# Reading a minibinder interface, mutation by mutation

The starting design is an 82-residue helical minibinder that sits against an outer membrane protein from Bacillota, mainly through its first and fourth helices. Every structure and binding outcome here is a computer prediction, and none has been measured.

Target sequence: MKLTKKLTTLAIVGAISATTAVASAANIGLVQMSQVVNSYPGYGALDMKMQQVDAQYRPQIEKKMQEIDKIKDQAQAEAEFNKSVAPLLQKENDEVNKIAQPMMQNIHNAIESVRVEKKMDVVLDDPYTIRAADANSNVENITDEVIKRLKK

Starting design: VSEGETEEEIADRYRRQRRLMIDLLKYALAQKYGPAFVDSASDDDLDAILDAVLEAMGGLDVAEPDAVDRVRRFLMFALANG

This is the structural model for those sequences.
């Protein structure tokens, strides 16, 4: 079940792109990204813009998913999802990313600043990522420190 | 529990909505980690990942009428925010 546990960790909110890099880390930071984002100064305005993009795409996506819901053959339903829903998800994702990018860059910079200051080897955004770490590894939650950096 | 709905209708919605959630999850995983990552995942792997997503959302009830849309929004936000 080790592969399944790693996949579960990677799929959760803010999942790390390459979890295997932490196997040799001795000093590990953890950041709870949902808390950082919710505490980001000006998040409310960005959230409103992202909700406007969602409102633009939601009816189209819901319509296609309702049509797919009627398809009994699972392989055919998946093929239709990839043909009709996935392109809409891609367009929505691109627009949301443009809105979120400045915030995400500032968060990344704050995380990197804390990582360097505390001499951490890696910072992870999902506690489930830590499945195979050196027994001497130190794990520290830096969420509050990151939030503090973003408030000045 | 919705009044006026049979247990069979609820179970059927659960199965249909869970199927759509798996499709959404595969999309999100492919965007984040590439299609080879998704191709290497078993159905059991994907089910376990979805369960973790649902738990991260506070234990979302798969059979709720808006559950699929809430999972879609959750995954799209996760892709955008890292």
């Amino acid at each position: 079940m080790k592969l399944t546990k790693k996949l579960t960790t990677l799929a959760i909110v803010g999942a790390i792109s390459a979890t295997t890099a932490v196997a040799s880390a001795a000093n590990i930071g953890l950041v709870q990204m949902s808390q950082v984002v919710n505490s980001y100064p000006g998040y409310g305005a960005l959230d409103m813009k992202m909700q406007q993009v969602d409102a633009q795409y939601r009816p189209q996506i819901e319509k296609k998913m309702q049509e797919i819901d009627k398809i009994k053959d699972q392989a055919q339903a998946e093929a239709e999802f990839n043909k009709s829903v996935a392109p809409l998800l891609q367009k929505e994702n691109d627009e949301v990313n443009k809105i979120a990018q400045p915030m995400m860059q500032n968060i990344h910079n704050a995380i990197e600043s804390v990582r360097v200051e505390k001499k951490m080897d890696v910072v992870l955004d999902d506690p489930y990522t830590i499945r195979a770490a050196d027994a001497n590894s130190n794990v520290e939650n830096i969420t509050d420190e990151v939030i503090k950096r973003l408030k000045k | 529990v919705s009044e006026g709905e049979t247990e069979e209708e609820i179970a059927d919605r659960y199965r249909r909505q869970r199927r759509l959630m798996i499709d959404l999850l595969k999309y999100a995983l492919a965007q984040k980690y590439g299609p080879a990552f998704v191709d290497s995942a078993s159905d059991d792997d994907l089910d376990a990942i979805l369960d973790a997503v649902l738990e991260a959302m506070g234990g979302l009830d798969v059979a709720e009428p808006d559950a699929v849309d809430r999972v879609r929004r959750f995954l799209m936000f996760a892709l955008a925010n890292g």

On binder helix 1, Leu20, Leu24 and Tyr27 cover a nonpolar patch that includes target Met65, Phe81 and Leu89, while binder Arg16 and Lys26 pair with target Asp69 and Glu78. On helix 4, binder Asp69, Arg72 and Arg73 meet a charged cluster of target Asp54, Arg58 and Glu92.

Mutations are always in the binder. Each variant is built on and compared with the incumbent, the best design so far.

## Variant 1: R16E/D23E/L29F

Binder Arg16 forms a salt bridge with target Asp69, Asp23 lies by target Glu78 and Phe81, and Leu29 has no lasting contact. Would R16E/D23E/L29F be predicted to mature affinity?

Result: No, predicted affinity erodes sharply, and no reliable pose emerges. Placing glutamate opposite target Asp69 is a plausible cause, though the mutations are not tested separately.

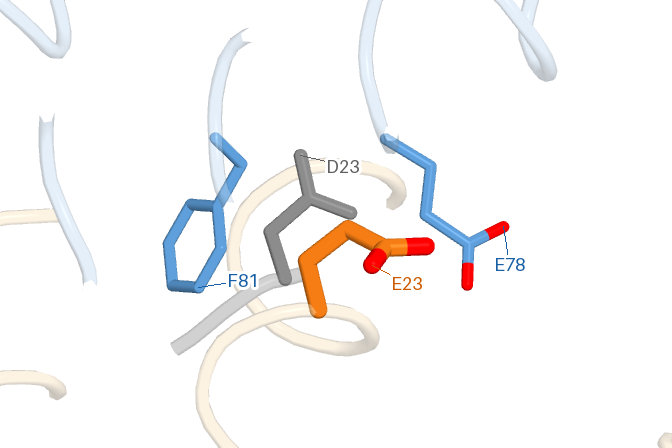
D23E, with the old side chain in gray, the new one in orange, and target Glu78 and Phe81 in blue. In every panel, a dashed line is a polar contact in that particular model; the text counts only contacts that most of the models share.

## Variant 2: L20F/D44P/R72E

Binder Leu20 rests on target Met65, Arg72 bridges target Asp54 and Glu92, and Asp44 has no regular partner. Does L20F/D44P/R72E weaken predicted binding?

Result: Yes, severely, and the binder cannot be placed with confidence. Glu72 would probably repel the acids that arginine attracts, and proline may disturb helix 3.

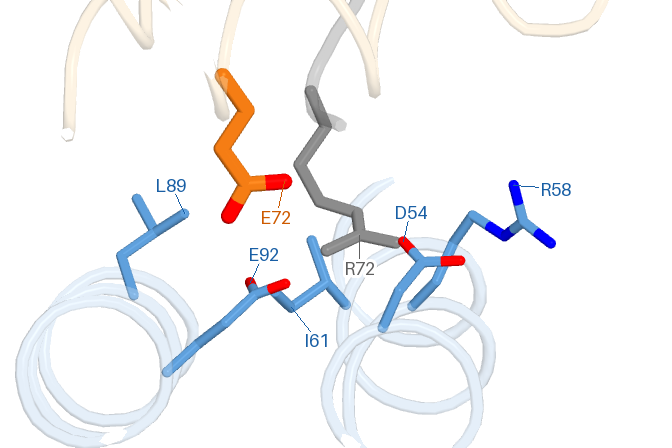
R72E among target Asp54, Arg58, Ile61, Leu89 and Glu92.

## Variant 3: F77H

Binder Phe77 lies against target Val37 and Met50. Compared with the incumbent, does the F77H version bind better?

Result: Yes, predicted binding improves, and this becomes the incumbent. His77 trades those nonpolar contacts for a hydrogen bond to target Tyr43, and binder Arg73 now touches target Arg58. A smaller, polar ring seems to suit a site with a hydroxyl in reach.

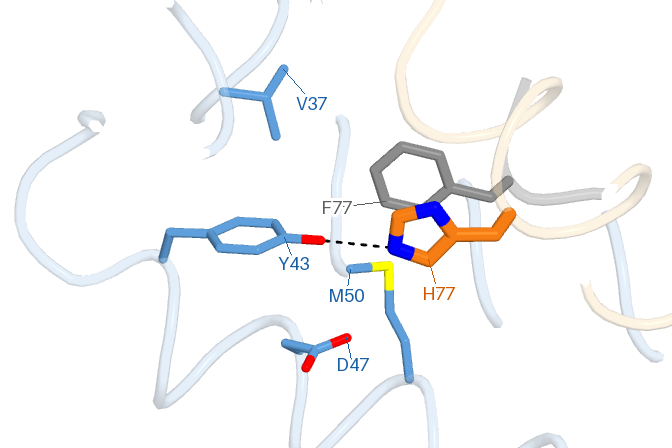
F77H with target Val37, Tyr43, Asp47 and Met50.

## Variant 4: Y27W/A80V

Binder Tyr27 covers target Ala86 and Leu89 and hydrogen-bonds to Gln90. Binder Ala80 only grazes target Val96 and its neighbours. Is complex formation favoured or disfavoured by Y27W/A80V?

Result: Strongly favoured in the prediction, so both mutations join F77H in the incumbent. Trp27 loses the hydrogen bonding but keeps the packing and reaches target Asn93, while Val80 settles on target Val96. Binder Asp45 also meets target Leu3. Fuller packing probably helps, but neither mutation can take sole credit.

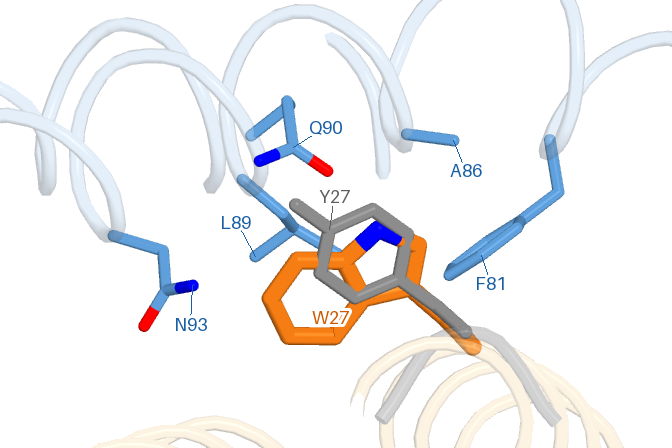
Y27W with target Phe81, Ala86, Leu89, Gln90 and Asn93.

## Variant 5: A28P/E55Q

Neither Ala28 in binder helix 1 nor Glu55 in helix 3 keeps contact with the target. What is the expected effect of A28P/E55Q on binding?

Result: It is expected to diminish binding greatly, leaving no dependable pose. Lost contacts do not explain this. Proline lacks the backbone hydrogen a helix needs, so it may distort helix 1 beside binder Trp27.

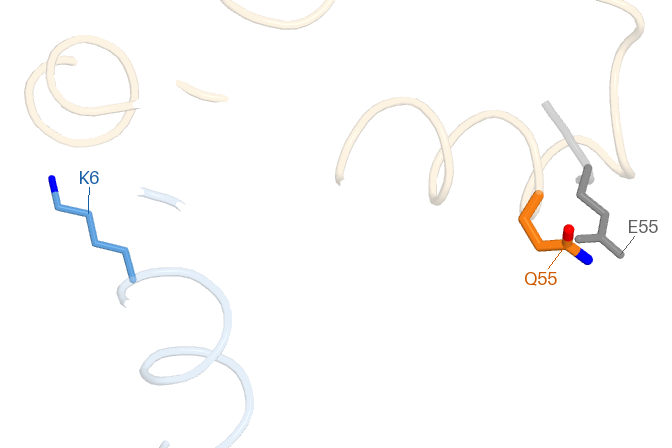
E55Q with target Lys6.

## Variant 6: R19I/L20Y/R72Y

Binder Arg19 hydrogen-bonds to the backbone of target Ile68 and Ile71, Leu20 touches target Ile68, and Arg72 pairs with target Asp54 and Glu92. Does R19I/L20Y/R72Y impair binding?

Result: Yes, modelled binding is badly impaired, and the binder's placement becomes uncertain. Isoleucine's side chain cannot hydrogen-bond and tyrosine cannot replace salt bridges, so both main helices probably lose anchors.

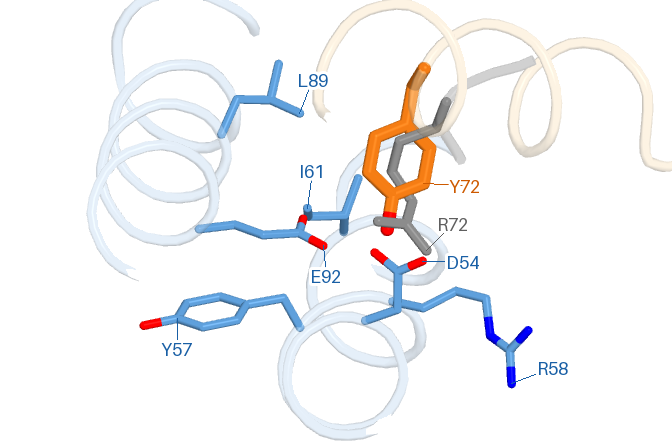
R72Y with target Asp54, Tyr57, Arg58, Ile61, Leu89 and Glu92.

## Variant 7: A52T

Ala52, in binder helix 3, touches target Leu7. Would A52T count as an affinity-maturing change?

Result: No, predicted affinity stays flat, and the incumbent stands. Thr52 contacts target Thr9 instead. Binder Arg16 gains a hydrogen bond to the backbone of target Asp69, while binder Asp45 leaves target Leu3. The exchanges appear roughly even.

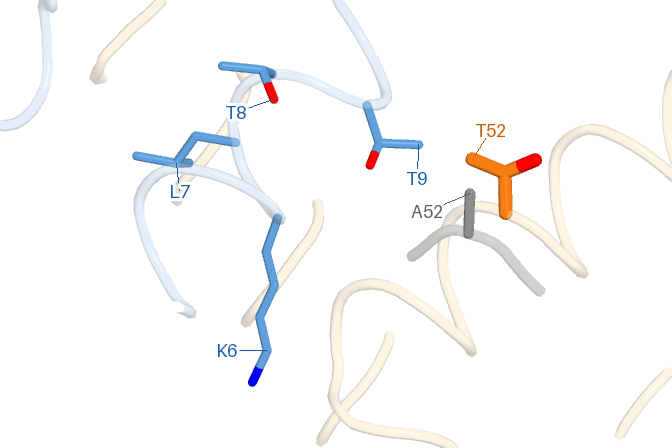
A52T beside target Lys6, Leu7, Thr8 and Thr9.

## Variant 8: A56I/R73E

Binder Ala56 has no stable contact, while Arg73 leans on target Asp54, close to the like-charged target Arg58. Does A56I/R73E weaken predicted binding?

Result: Yes, by a large margin, and the pose shifts. Ile56 finds no partner, and Glu73 brings negative charge next to target Asp54. That repulsion is the likelier cause, though this variant does not isolate it.

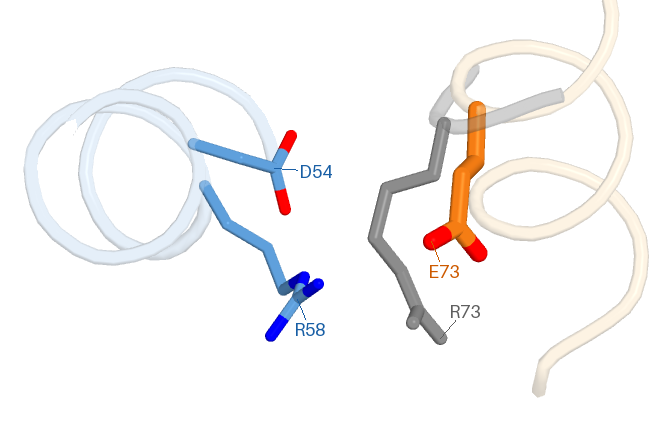
R73E with target Asp54 and Arg58.

## Variant 9: R16K/R19G

Binder Arg16 pairs with target Asp69. Binder Arg19 holds the target backbone at Ile68 and Ile71 and touches Gln74 and Ala77. Does the R16K/R19G version improve on the incumbent?

Result: No, predicted binding declines. In a shifted pose, Lys16 hydrogen-bonds to the backbone of target Asp69 without the salt bridge, and Gly19 loses the arginine's contacts. Keeping a positive charge at 16 apparently cannot cover these losses, and glycine may also loosen the helix.

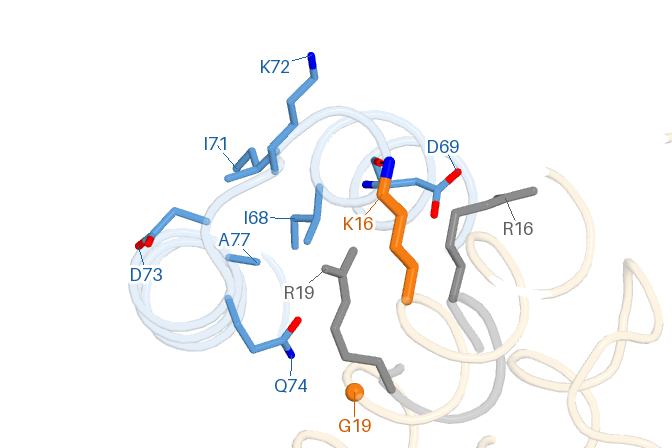
R16K/R19G with target Ile68, Asp69, Ile71, Gln74 and Ala77.

## Variant 10: L60I

Leu60 sits in a binder loop without sustained target contact. Does L60I favour or disfavour complex formation?

Result: Neither; predicted formation is unaffected, and the mutation is not kept. Ile60 is equally unengaged, so the conservative swap probably has little to act on.

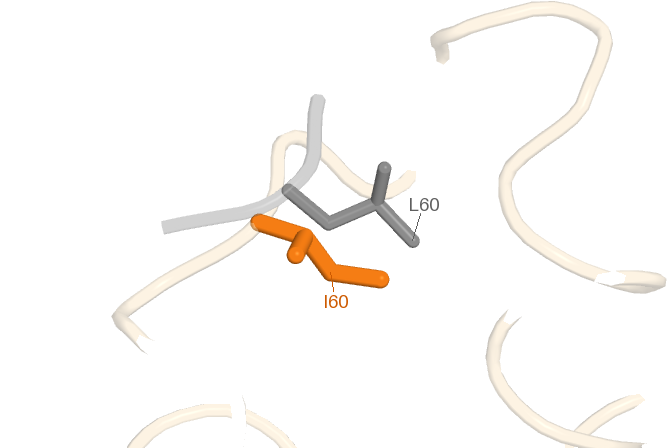
L60I, with no target residue near enough to draw.

## Variant 11: R73I

Arg73, on binder helix 4, lies against target Asp54 and near target Arg58. What effect is R73I expected to have?

Result: It is expected to diminish binding. Ile73 hardly reaches either residue. This single mutation suggests that arginine's long, positive side chain gains more from target Asp54 than it pays for approaching Arg58.

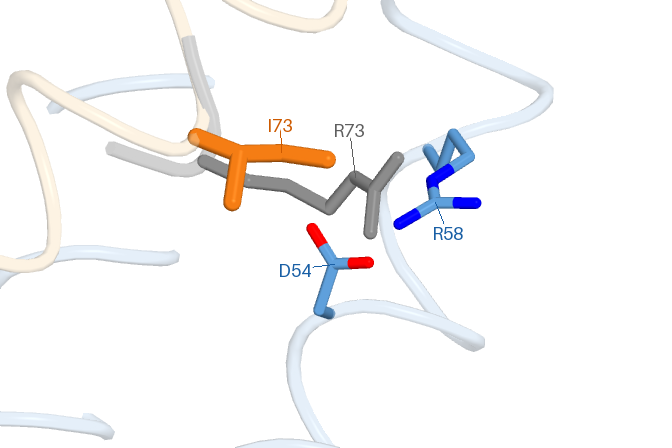
R73I with target Asp54 and Arg58.

## Variant 12: F74Y

Binder Phe74 is also on helix 4 but makes no consistent target contact. Does F74Y impair binding?

Result: No, computed binding is left intact, and the incumbent stays. Tyr74 finds no target partner for its hydroxyl. Binder Asp45 loses touch with target Leu3, apparently at little cost.

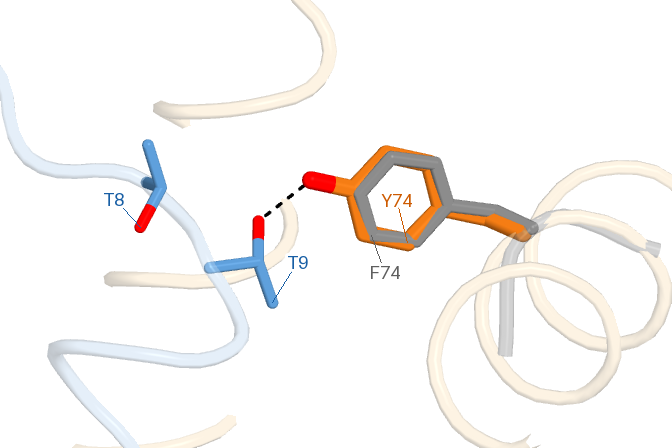
F74Y with target Thr8 and Thr9.

## Variant 13: D45K/A48R/A78S

In binder helix 3, Asp45 touches target Leu3 and Ala48 brushes it. Binder Ala78 has no regular contact. Would D45K/A48R/A78S mature affinity?

Result: No, predicted affinity erodes. Lys45 only skims target Ser17 and Arg48 has no partner, although Ser78 meets target Leu10 and binder Val53 meets target Thr9. These contacts do not clearly explain the decline.

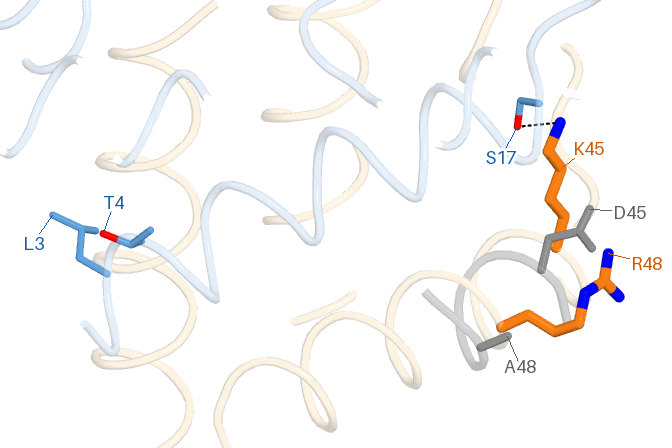
D45K/A48R with target Leu3, Thr4 and Ser17.

## Variant 14: R16D/M76K

Binder Arg16 pairs with target Asp69, and binder Met76 rests on target Glu92 and Asn93. Does R16D/M76K weaken modelled binding?

Result: Yes, greatly. Lys76 forms salt bridges with target Asp54 and Glu92, but Asp16 faces the like charge of target Asp69. The pose moves, and binder Arg19, Asp69 and Arg73 each lose a contact. The new bridges seem unable to offset the repulsion and rearrangement.

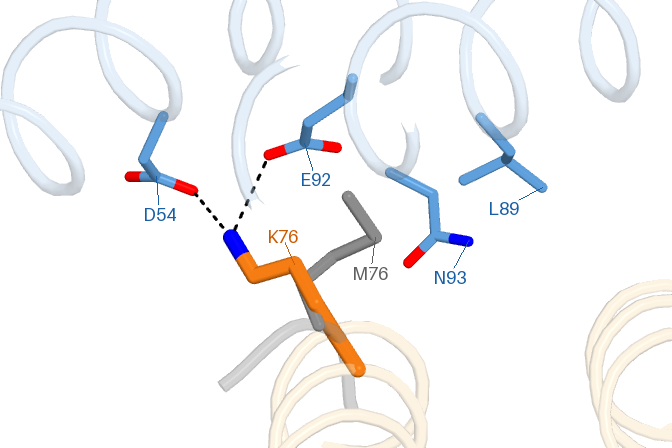
M76K with target Asp54, Leu89, Glu92 and Asn93.

## Variant 15: I49F

Ile49, in binder helix 3, contacts target Leu7. Does the I49F version bind better than the incumbent?

Result: No, predicted binding is on a par, and Ile49 stays. Phe49 keeps no firm contact, which suggests that this touch on target Leu7 contributes little.

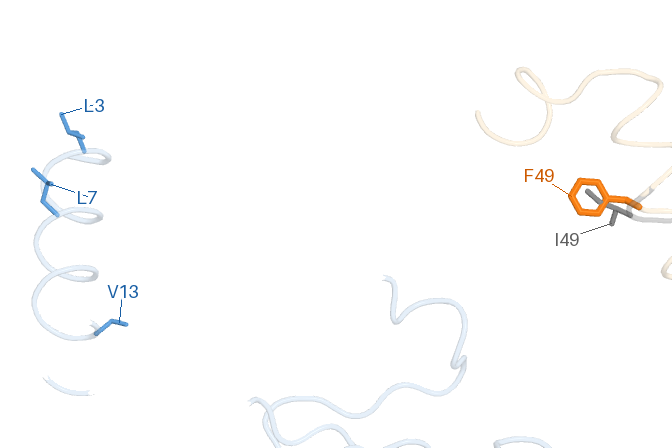
I49F with target Leu3, Leu7 and Val13.

## Variant 16: D23F/A28I/A56D

Binder Asp23 presses against target Phe81 and the like-charged Glu78, while binder Ala28 and Ala56 lack steady partners. Is complex formation favoured or disfavoured by D23F/A28I/A56D?

Result: Favoured in the prediction, making this the incumbent. Phe23 spreads over target Gln74, Ala77, Glu78 and Phe81. Asp56 touches target Lys5 and hydrogen-bonds to Thr9, while Ile28 remains unengaged. Binder Trp27 gains target Gln90, though binder Arg19 leaves target Ala77. Replacing repulsion with aromatic packing plausibly helps, but each mutation's share is unknown.

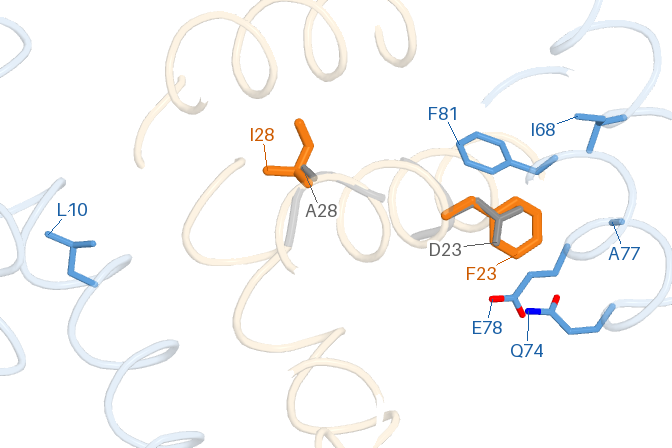
D23F/A28I with target Leu10, Ile68, Gln74, Ala77, Glu78 and Phe81.

## Variant 17: A11E/Q31V/A41L

Binder Gln31 just reaches target Gln90, and binder Ala11 and Ala41 make no lasting contact. What is the expected effect of A11E/Q31V/A41L?

Result: It is expected to have essentially no effect, so the incumbent holds. Val31 still grazes target Gln90, and Glu11 and Leu41 stay free. The pose shifts and contacts with target Lys5 and Val13 lapse, suggesting that they matter little.

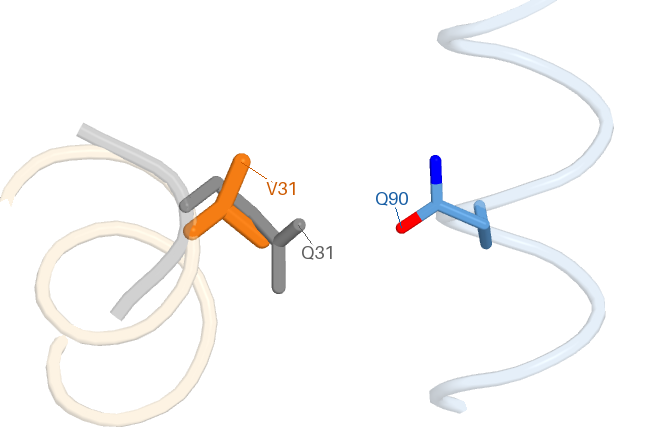
Q31V with target Gln90.

## The final design

The best design is variant 16, which carries D23F/Y27W/A28I/A56D/F77H/A80V. It is predicted to bind far better than the start, with a confidently modelled interface.

Final sequence: VSEGETEEEIADRYRRQRRLMIFLLKWILAQKYGPAFVDSASDDDLDAILDAVLEDMGGLDVAEPDAVDRVRRFLMHALVNG

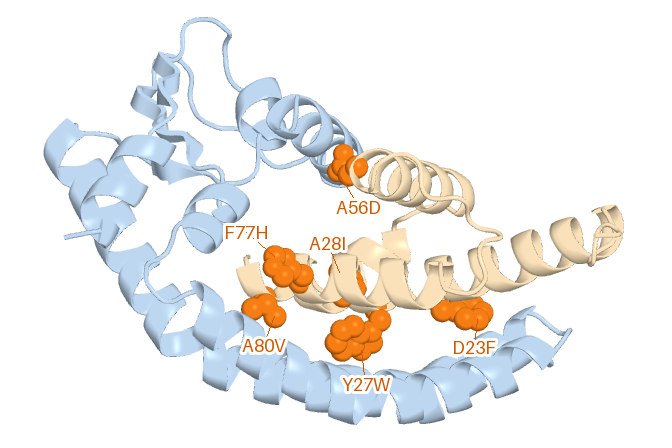
The final complex, with the target in pale blue, the binder in pale orange, and side chains that differ from the start as orange spheres.

## What this target wants from a binder

On binder helix 1, the predictions favour a nonpolar face over target Met65, Phe81 and Leu89, with leucines at 20 and 24 and large aromatics at 23 and 27. Both aromatic gains come alongside other mutations, so their separate value is inferred. Around this face, binder Arg16 and Lys26 pair with target acids, and Arg19 hydrogen-bonds to the target backbone.

On helix 4, they favour arginines at 72 and 73 near target Asp54, and a polar histidine ring at 77 facing target Tyr43. Single mutations support the choices at 73 and 77. The best design also has a compact nonpolar valine at 80 against target Val96.

The predictions argue against acids at binder positions 16, 72 and 73, against removing the interface arginines, and against proline within helices, although much of that evidence comes from combined mutations. Contacts with the target's N-terminal stretch often come and go with little predicted effect, so helices 1 and 4 deserve attention first.